# A nanobody against glycine cleavage system H protein

The surface covered in this work lay on the glycine cleavage system H protein from Spirochaetota. It comprised the C-terminal helix, the leucine-bearing stretch leading into it, and a lysine from a loop near the N-terminus.

Target sequence: MSKIVEGLRYSKDHEWVRLEGDKAYVGITDHAQHELGEIVFVELPPLGERYGKGEEISTVESVKAASAILNPIEGVVSEANEDLDGSPELVNEDCYQHHLYVLQSYSKEDYESLLDAKLYEAYLASL

Starting nanobody (VHH, 120 residues): QVQLQESGGGLVQAGGSLRLSCAASGSISRILIMGWYRQAPGKQRELVAHSILNVGADYADSVKGRFTISRDNAKNTVYLQMNSLKPEDTAVYYCNAIDLTPDDELEFYWGQGTQVTVSS

Predicted structure:
Amino acid sequence: MSKIVEGLRYSKDHEWVRLEGDKAYVGITDHAQHELGEIVFVELPPLGERYGKGEEISTVESVKAASAILNPIEGVVSEANEDLDGSPELVNEDCYQHHLYVLQSYSKEDYESLLDAKLYEAYLASL
Amino acid sequence: QVQLQESGGGLVQAGGSLRLSCAASGSISRILIMGWYRQAPGKQRELVAHSILNVGADYADSVKGRFTISRDNAKNTVYLQMNSLKPEDTAVYYCNAIDLTPDDELEFYWGQGTQVTVSS
């Protein structure tokens, strides 16, 4: 059964968002990392660039597939998790502890349109 | 206990339209997702569309642009408008609902199904 963390918001494309002040941390869900399998590479987005909601922003590659990451909320990339350059498997170990990137100047409206934990749980059950 | 009642199925010629309805009744708490699945003879059941409370709709690739799901939350009813129907849309269509109980548990309900037949 996929783990779902309370207090996060989720996209239909299996990304999570955690807000901390002016920052929005973005990662992939436990469902997504299970579907991908062993992750061997994460292409982190360049800093300073603004991405829209639904825009391809990153790529995660596993031993069996590559998957595009679709940005869940509009914002400017202010940080990328450099730990994943050397240790991409950290996402498999605990995807909620290892974000991919951080947005600032993000759209609060886009964030409010995301699924809360209960709704994401129901969404997964409906697939 | 929640009961789902589908209606609106039938026989239609290719290129035609049908509108399915599914009404939920009974001990409803808060329905998070209502949706439609279909099963053709000899095939596995597949998701057609679902309406996610306060978020929007999602569609199978095979029906995008032709089918529209809509939801009347006051009546706990979901509709599927099916346009430009093709023979490959022939199937039994099942309504599904996922209800969130007051105890924060998800309960899953299915209708009995309604037959849609599209003749060439």
């Amino acid at each position: 059964m996929s783990k779902i963390v309370e207090g996060l918001r989720y996209s239909k494309d299996h990304e999570w968002v955690r807000l901390e002040g002016d920052k929005a941390y973005v990662g992939i869900t436990d469902h997504a990392q299970h579907e991908l399998g062993e992750i061997v590479f994460v292409e982190l987005p360049p800093l300073g660039e603004r991405y829209g909601k639904g825009e391809e922003i990153s790529t995660v590659e596993s031993v069996k597939a590559a998957s595009a990451i679709l940005n869940p909320i509009e914002g400017v990339v202010s940080e990328a998790n450099e730990d994943l350059d050397g240790s991409p498997e950290l996402v498999n170990e605990d995807c909620y502890q290892h974000h991919l990137y951080v947005l600032q100047s993000y759209s609060k409206e886009d964030y409010e349109s995301l699924l809360d934990a209960k709704l994401y749980e129901a969404y997964l059950a409906s697939l | 206990q929640v009961q789902l009642q589908e209606s609106g199925g039938g026989l239609v010629q290719a290129g035609g339209s049908l509108r399915l309805s599914c009404a939920a009744s009974g001990s409803i708490s808060r329905i998070l997702i209502m949706g439609w699945y279909r099963q053709a003879p000899g095939k596995q059941r597949e998701l057609v569309a679902h309406s996610i409370l306060n978020v929007g709709a999602d569609y199978a690739d095979s029906v995008k642009g032709r089918f529209t799901i809509s939801r009347d939350n006051a009546k706990n009813t979901v509709y599927l408008q099916m346009n430009s129907l093709k023979p490959e849309d022939t199937a039994v269509y099942y309504c599904n609902a996922i209800d969130l109980t007051p105890d924060d548990e998800l309960e899953f309900y299915w209708g009995q199904g309604t037959q849609v037949t599209v003749s060439s």

Every structure and effect on binding described here was a computed prediction, plausible but never measured. Each mutant was compared with the parent sequence, meaning the best design up to that point. Changes were always in the binder, and numbering is sequential along each chain rather than by an antibody scheme.

## The three CDR loops

The starting nanobody could not be placed reliably on the target, so its residues had no assignable contacts. The first mutant had asparagine in place of Ile52 and leucine in place of Asp58 in CDR2, with arginine in place of Leu106 in CDR3. It scored below the parent sequence, and its placement was also uncertain.

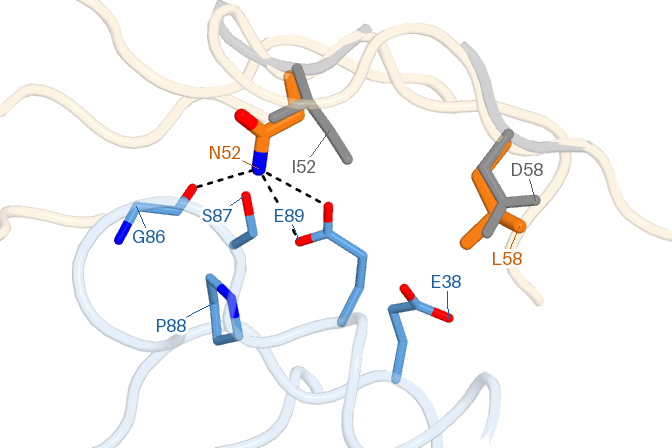
Leucine in place of Asp58 and asparagine in place of Ile52 are shown with target Glu38 and Gly86 to Glu89, with old side chains gray, new ones orange and target residues blue. These views use one predicted model apiece and draw its polar contacts as dashes; some don't hold up in repeat predictions, and the text doesn't count them.

Arginine in place of Asp58 came with two CDR3 changes, valine in place of Ile98 and tryptophan in place of Phe108. The set was expected to hurt, and no dependable contacts emerged to explain why.

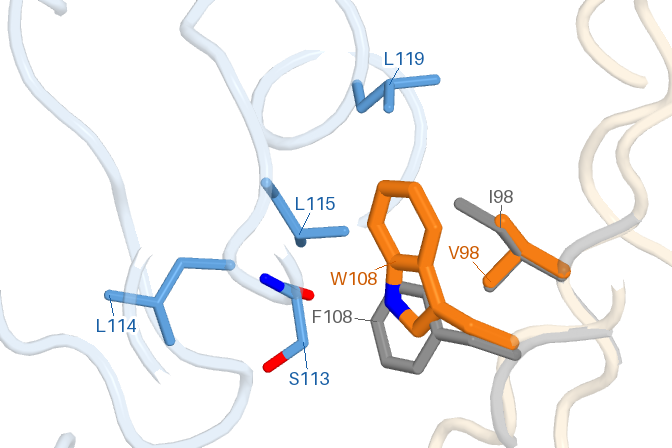
Tryptophan in place of Phe108 and valine in place of Ile98 appear with target Ser113, Leu114, Leu115 and Leu119.

Leucine in place of Ile33, in CDR1, was combined with glycine in place of Ile52 and valine in place of Asp58. These changes were predicted to diminish binding, and the pose stayed unresolved.

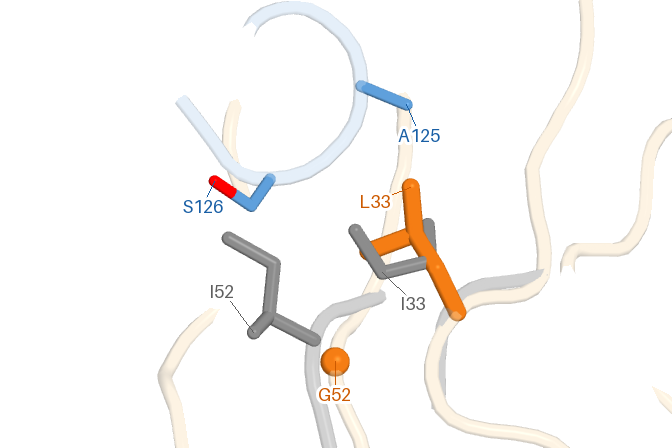
Leucine in place of Ile33 and glycine in place of Ile52 appear with target Ala125 and Ser126.

Glutamate in place of Asp99 lengthened a CDR3 side chain while keeping its charge. It was predicted to be tolerated, scoring about level with the parent sequence, and was not kept. Glu99 made no lasting contact with the target, consistent with a neutral effect.

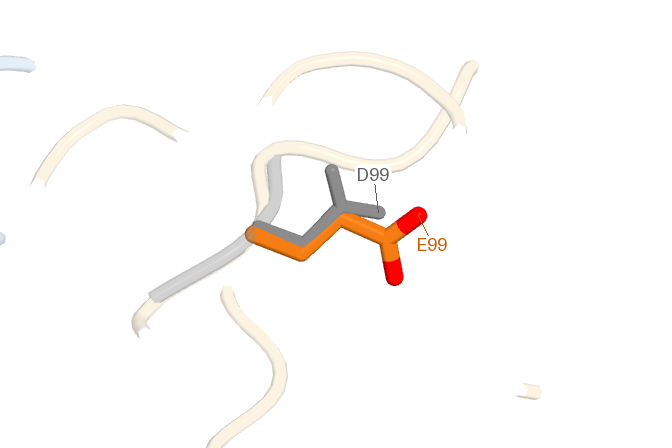
Glutamate in place of Asp99 is shown with no target residue near enough to draw.

Another mutant carried proline in place of Ala57 in CDR2, proline in place of Ile98 and glutamine in place of Phe108. It was predicted to be damaging. The prolines may have restricted the loops, but there was no trustworthy pose to support that idea.

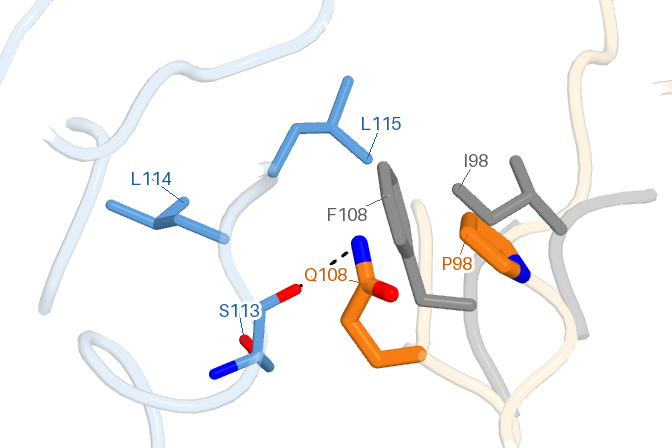
Proline in place of Ile98 and glutamine in place of Phe108 appear with target Ser113, Leu114 and Leu115.

Aspartate in place of Ile98 and serine in place of Asp104 moved a negative charge along CDR3. The pair scored below the parent sequence, again without interpretable contacts.

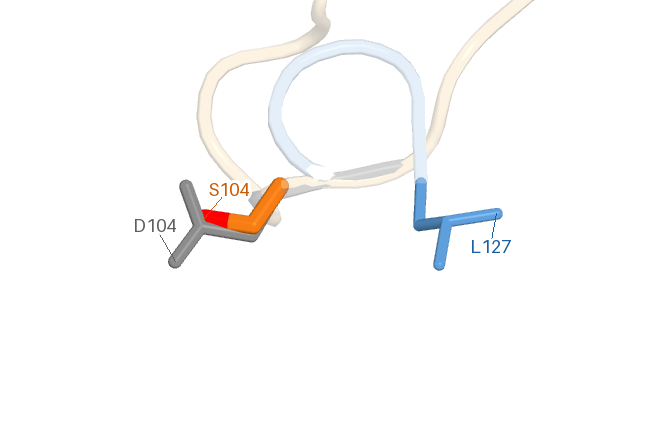
Serine in place of Asp104 appears with target Leu127.

Glutamine in place of Leu106, tried alone, was expected to hurt. This suggested a preference for a nonpolar side chain there, although the uncertain placement identified no partner for it.

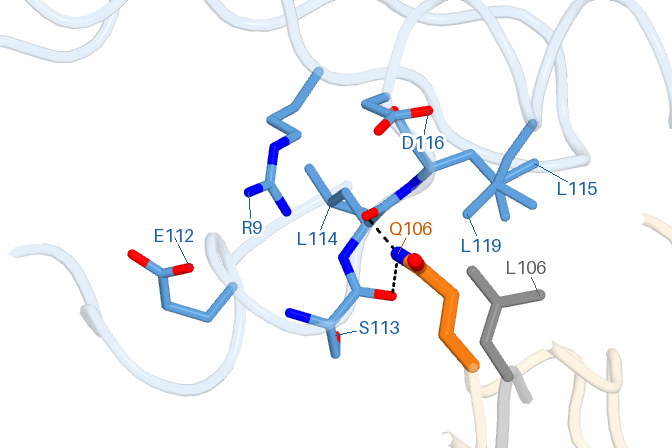
Glutamine in place of Leu106 appears with target Arg9, Glu112 to Asp116, and Leu119.

Alanine in place of Ile52, leucine in place of Ile98 and valine in place of Leu100 reshaped aliphatic side chains in CDR2 and CDR3. Predicted binding diminished, and the unsettled complex offered no explanation.

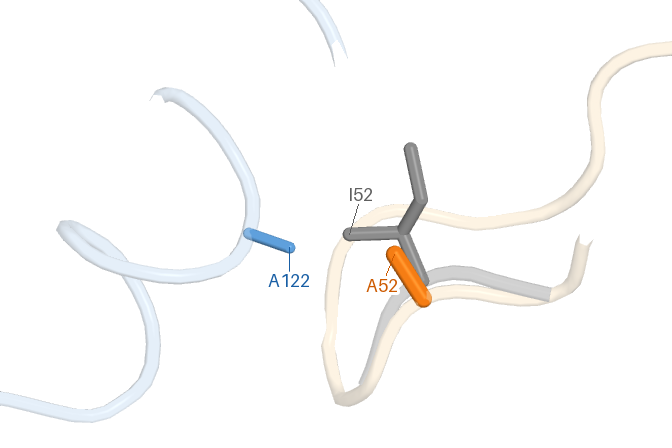
Alanine in place of Ile52 appears with target Ala122.

Phenylalanine in place of Ile98 was paired with arginine in place of Phe108, still in the starting nanobody. This mutant was predicted to boost binding greatly and became the parent sequence. It had a defined pose, with Phe98 lying against target Ala122, Ala125 and Ser126, and Arg108 hydrogen-bonding to the backbone of target Ala125. Those small helix residues probably left a shallow surface suited to a flat ring, but the credit belonged to the pair of changes.

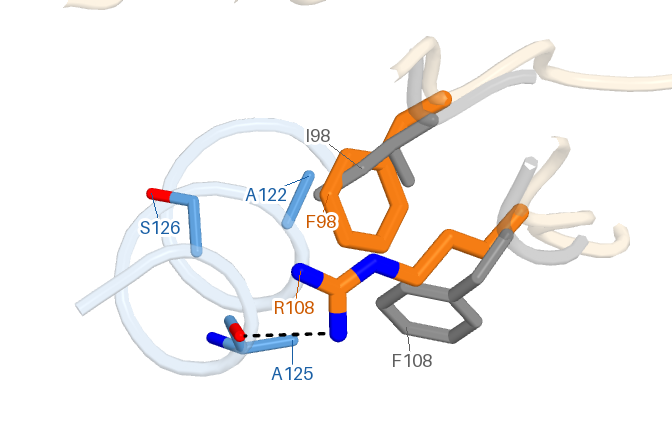
Phenylalanine in place of Ile98 and arginine in place of Phe108 appear with target Ala122, Ala125 and Ser126.

## Around target Lys12 and Leu119

The next changes were aspartate in place of Leu53 and histidine in place of Val55 in CDR2, plus glutamate in place of Asp99. Leu53 had grazed target Leu119, Val55 had rested on target Lys12 and Leu115, and Asp99 had no consistent partner. The combination was predicted to be advantageous, and all three were carried forward.

His55 hydrogen-bonded through its backbone to target Lys12, bonded to the backbone of target Ser113 and Leu114, and packed against target Leu115 and Leu119. Asp53 and Glu99 gained no contacts. Histidine, able to offer both polar atoms and a packing face to this loop, was the likeliest contributor, though it was never tested alone.

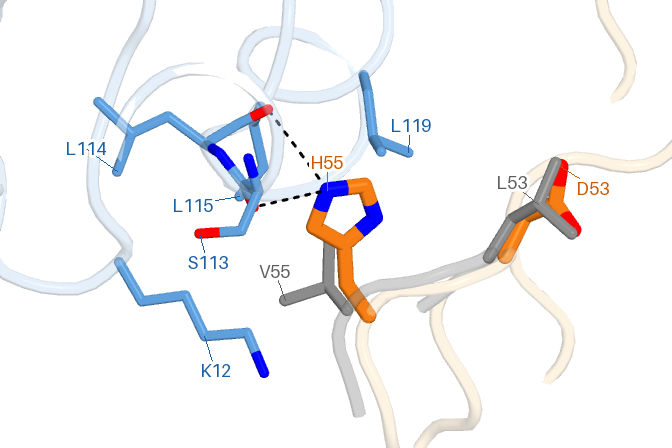
Histidine in place of Val55 and aspartate in place of Leu53 appear with target Lys12, Ser113 to Leu115, and Leu119.

Valine in place of Ile33, histidine in place of Asp58 and serine in place of Asp104 followed. Ile33 had covered target Leu119, Ala122 and Tyr123, Asp58 had formed a salt bridge with target Lys12, and the Asp104 backbone had hydrogen-bonded to target Lys118. The mutant scored far below the parent sequence and could no longer be placed reliably. Reduced hydrophobic packing and the removal of negative charges near lysines were both plausible causes.

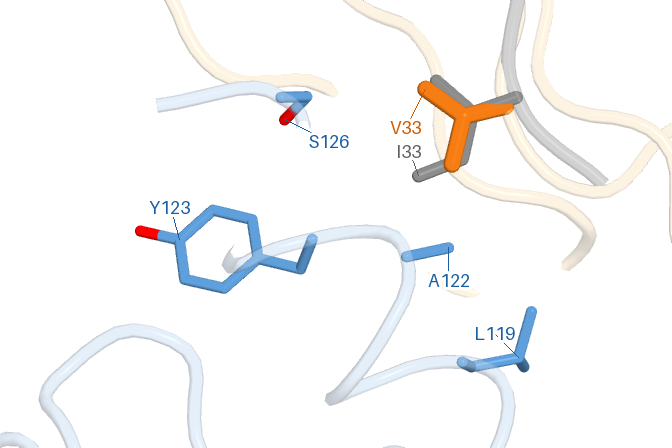
Valine in place of Ile33 appears with target Leu119, Ala122, Tyr123 and Ser126.

## The face of the C-terminal helix

Glycine in place of Asp58 was tried with tyrosine in place of Phe98 and phenylalanine in place of Leu106. Asp58 had paired with target Lys12, Phe98 had covered the helix alanines and Ser126 of the target, and Leu106 had leaned on target Glu121 and Ala122. The set was predicted to be severely damaging, and the pose became uncertain. The missing salt bridge or the added bulk against the helix could have been responsible.

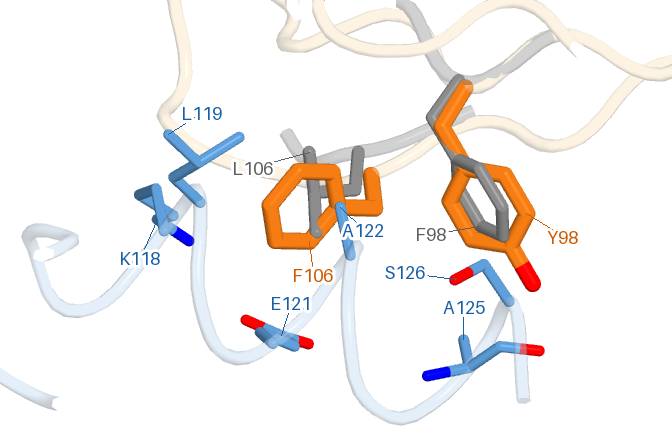
Tyrosine in place of Phe98 and phenylalanine in place of Leu106 appear with target helix residues including Glu121, Ala122 and Ala125.

Phenylalanine in place of Leu32, a CDR1 residue touching target Leu119, came with arginine in place of Phe98 and glycine in place of Leu106, which had both touched target Ala122. This was expected to hurt badly. No reliable pose remained, perhaps because arginine brought charge to a mostly nonpolar patch while glycine removed a packing side chain.

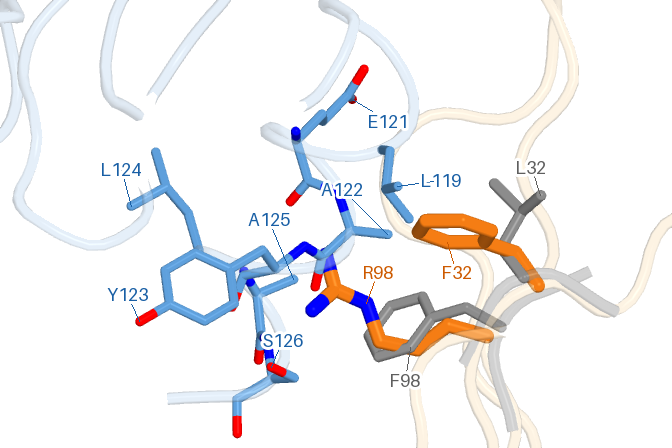
Arginine in place of Phe98 and phenylalanine in place of Leu32 appear with target Leu119 and Glu121 to Ser126.

Valine in place of His55 and isoleucine in place of Phe98 restored the starting residues at the contacts with the target's loops and helix end, respectively. The mutant scored below the parent sequence but retained a pose. Val55 touched only target Leu115, with none of histidine's hydrogen bonds, whereas Ile98 reached the same residues as phenylalanine. Nearby, binder Leu32 gained target Ala122, and binder Ile33 exchanged target Leu119 for Ser126. The lost hydrogen bonds were the most apparent explanation, though the ring at position 98 may also have mattered.

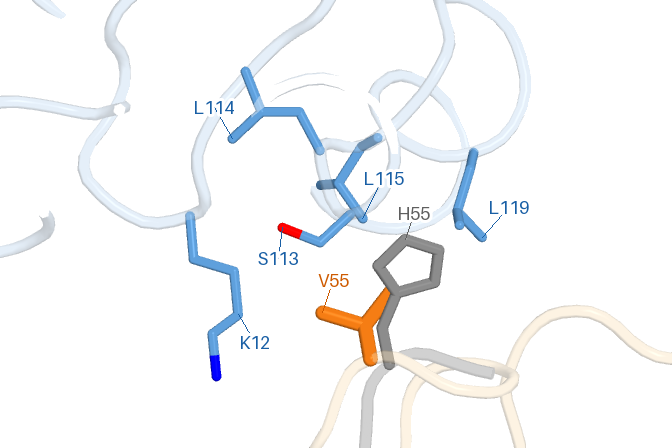
Valine in place of His55 appears with target Lys12, Ser113 to Leu115, and Leu119.

Methionine in place of Phe98 and isoleucine in place of Leu100 altered the residues lying on the target's helix alanines and Lys118, respectively. They were predicted to diminish binding sharply, leaving the placement in doubt. Since both positions stayed hydrophobic, side-chain shape probably mattered at one or both.

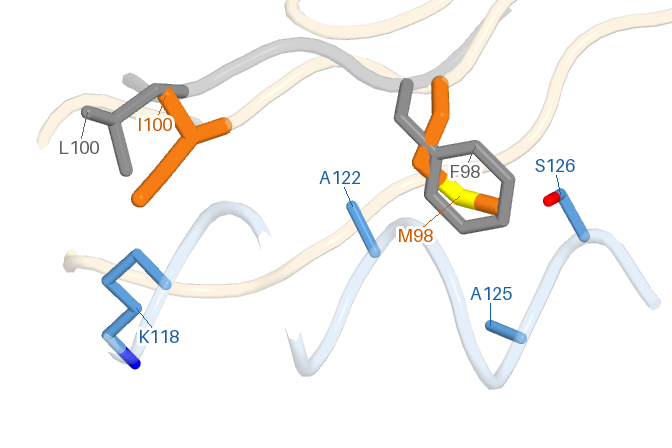
Methionine in place of Phe98 and isoleucine in place of Leu100 appear with target Lys118, Ala122, Ala125 and Ser126.

## The flanks of the helix

Serine in place of His50 shortened a CDR2 residue that had packed against target Tyr123 and hydrogen-bonded to target Ser126. This single change was expected to help and joined the parent sequence. Ser50 had no persistent target contact, so its contacts did not explain the gain. A smaller residue may have relieved crowding or avoided the cost of burying a polar ring.

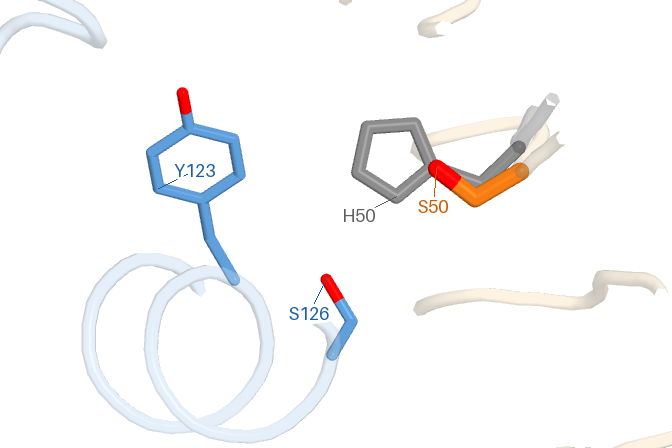
Serine in place of His50 appears with target Tyr123 and Ser126.

Glutamate in place of Asp104 was combined with phenylalanine in place of Leu106. The Asp104 backbone had bonded to target Lys118, and Leu106 had lain against target Glu121 and Ala122. The mutant scored far below the parent sequence and lacked a dependable pose. Both side chains had grown, suggesting that this part of CDR3 had little spare room.

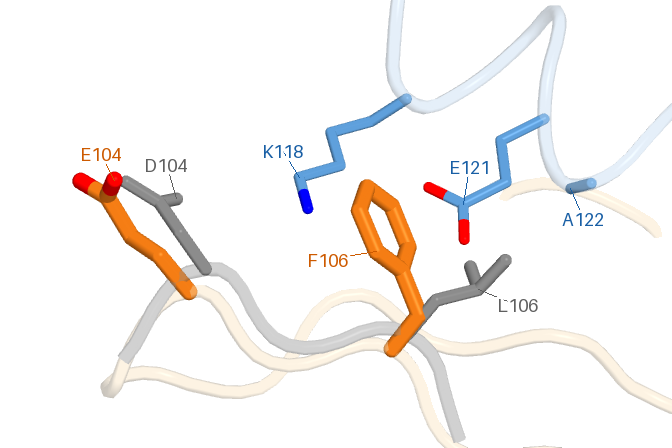
Phenylalanine in place of Leu106 and glutamate in place of Asp104 appear with target Lys118, Glu121 and Ala122.

## The interface as a whole

The best design carried serine in place of His50, aspartate in place of Leu53, histidine in place of Val55, phenylalanine in place of Ile98, glutamate in place of Asp99 and arginine in place of Phe108. It scored far above the starting nanobody, and its interface was predicted with confidence.

Final sequence: QVQLQESGGGLVQAGGSLRLSCAASGSISRILIMGWYRQAPGKQRELVASSIDNHGADYADSVKGRFTISRDNAKNTVYLQMNSLKPEDTAVYYCNAFELTPDDELERYWGQGTQVTVSS

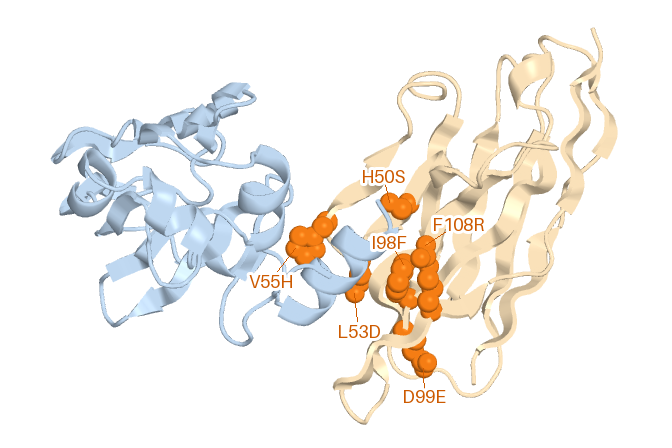
The whole final complex is shown with the target pale blue, the binder pale orange and the side chains that differ from the start as orange spheres.

The predictions favored a closely fitting hydrophobic cover for the target helix. Binder Phe98 lay over target Ala122, Ala125 and Ser126, while binder Leu32, Ile33 and Ile52 together covered target Leu119 and Tyr123. Binder Leu100 met target Lys118, and binder Leu106 met target Glu121 and Ala122.

Around this core they favored polar anchors: binder His55 bonding to target Lys12 and the Ser113 backbone, an acidic binder Asp58 pairing with target Lys12, and the binder Asp104 backbone meeting target Lys118. Framework Tyr37 bonded to the backbone of target Ser126, whereas the earlier bond from binder Arg108 was not among the final contacts. At binder position 50, a small serine was preferred to histidine despite touching less of the target.

The predictions argued against removing the binder's charge at 58, giving up histidine at 55 or phenylalanine at 98, replacing Asp104, or making Leu106 larger, smaller or polar. Most of these cautions came from combined changes, so they applied more firmly to those combinations than to any single residue.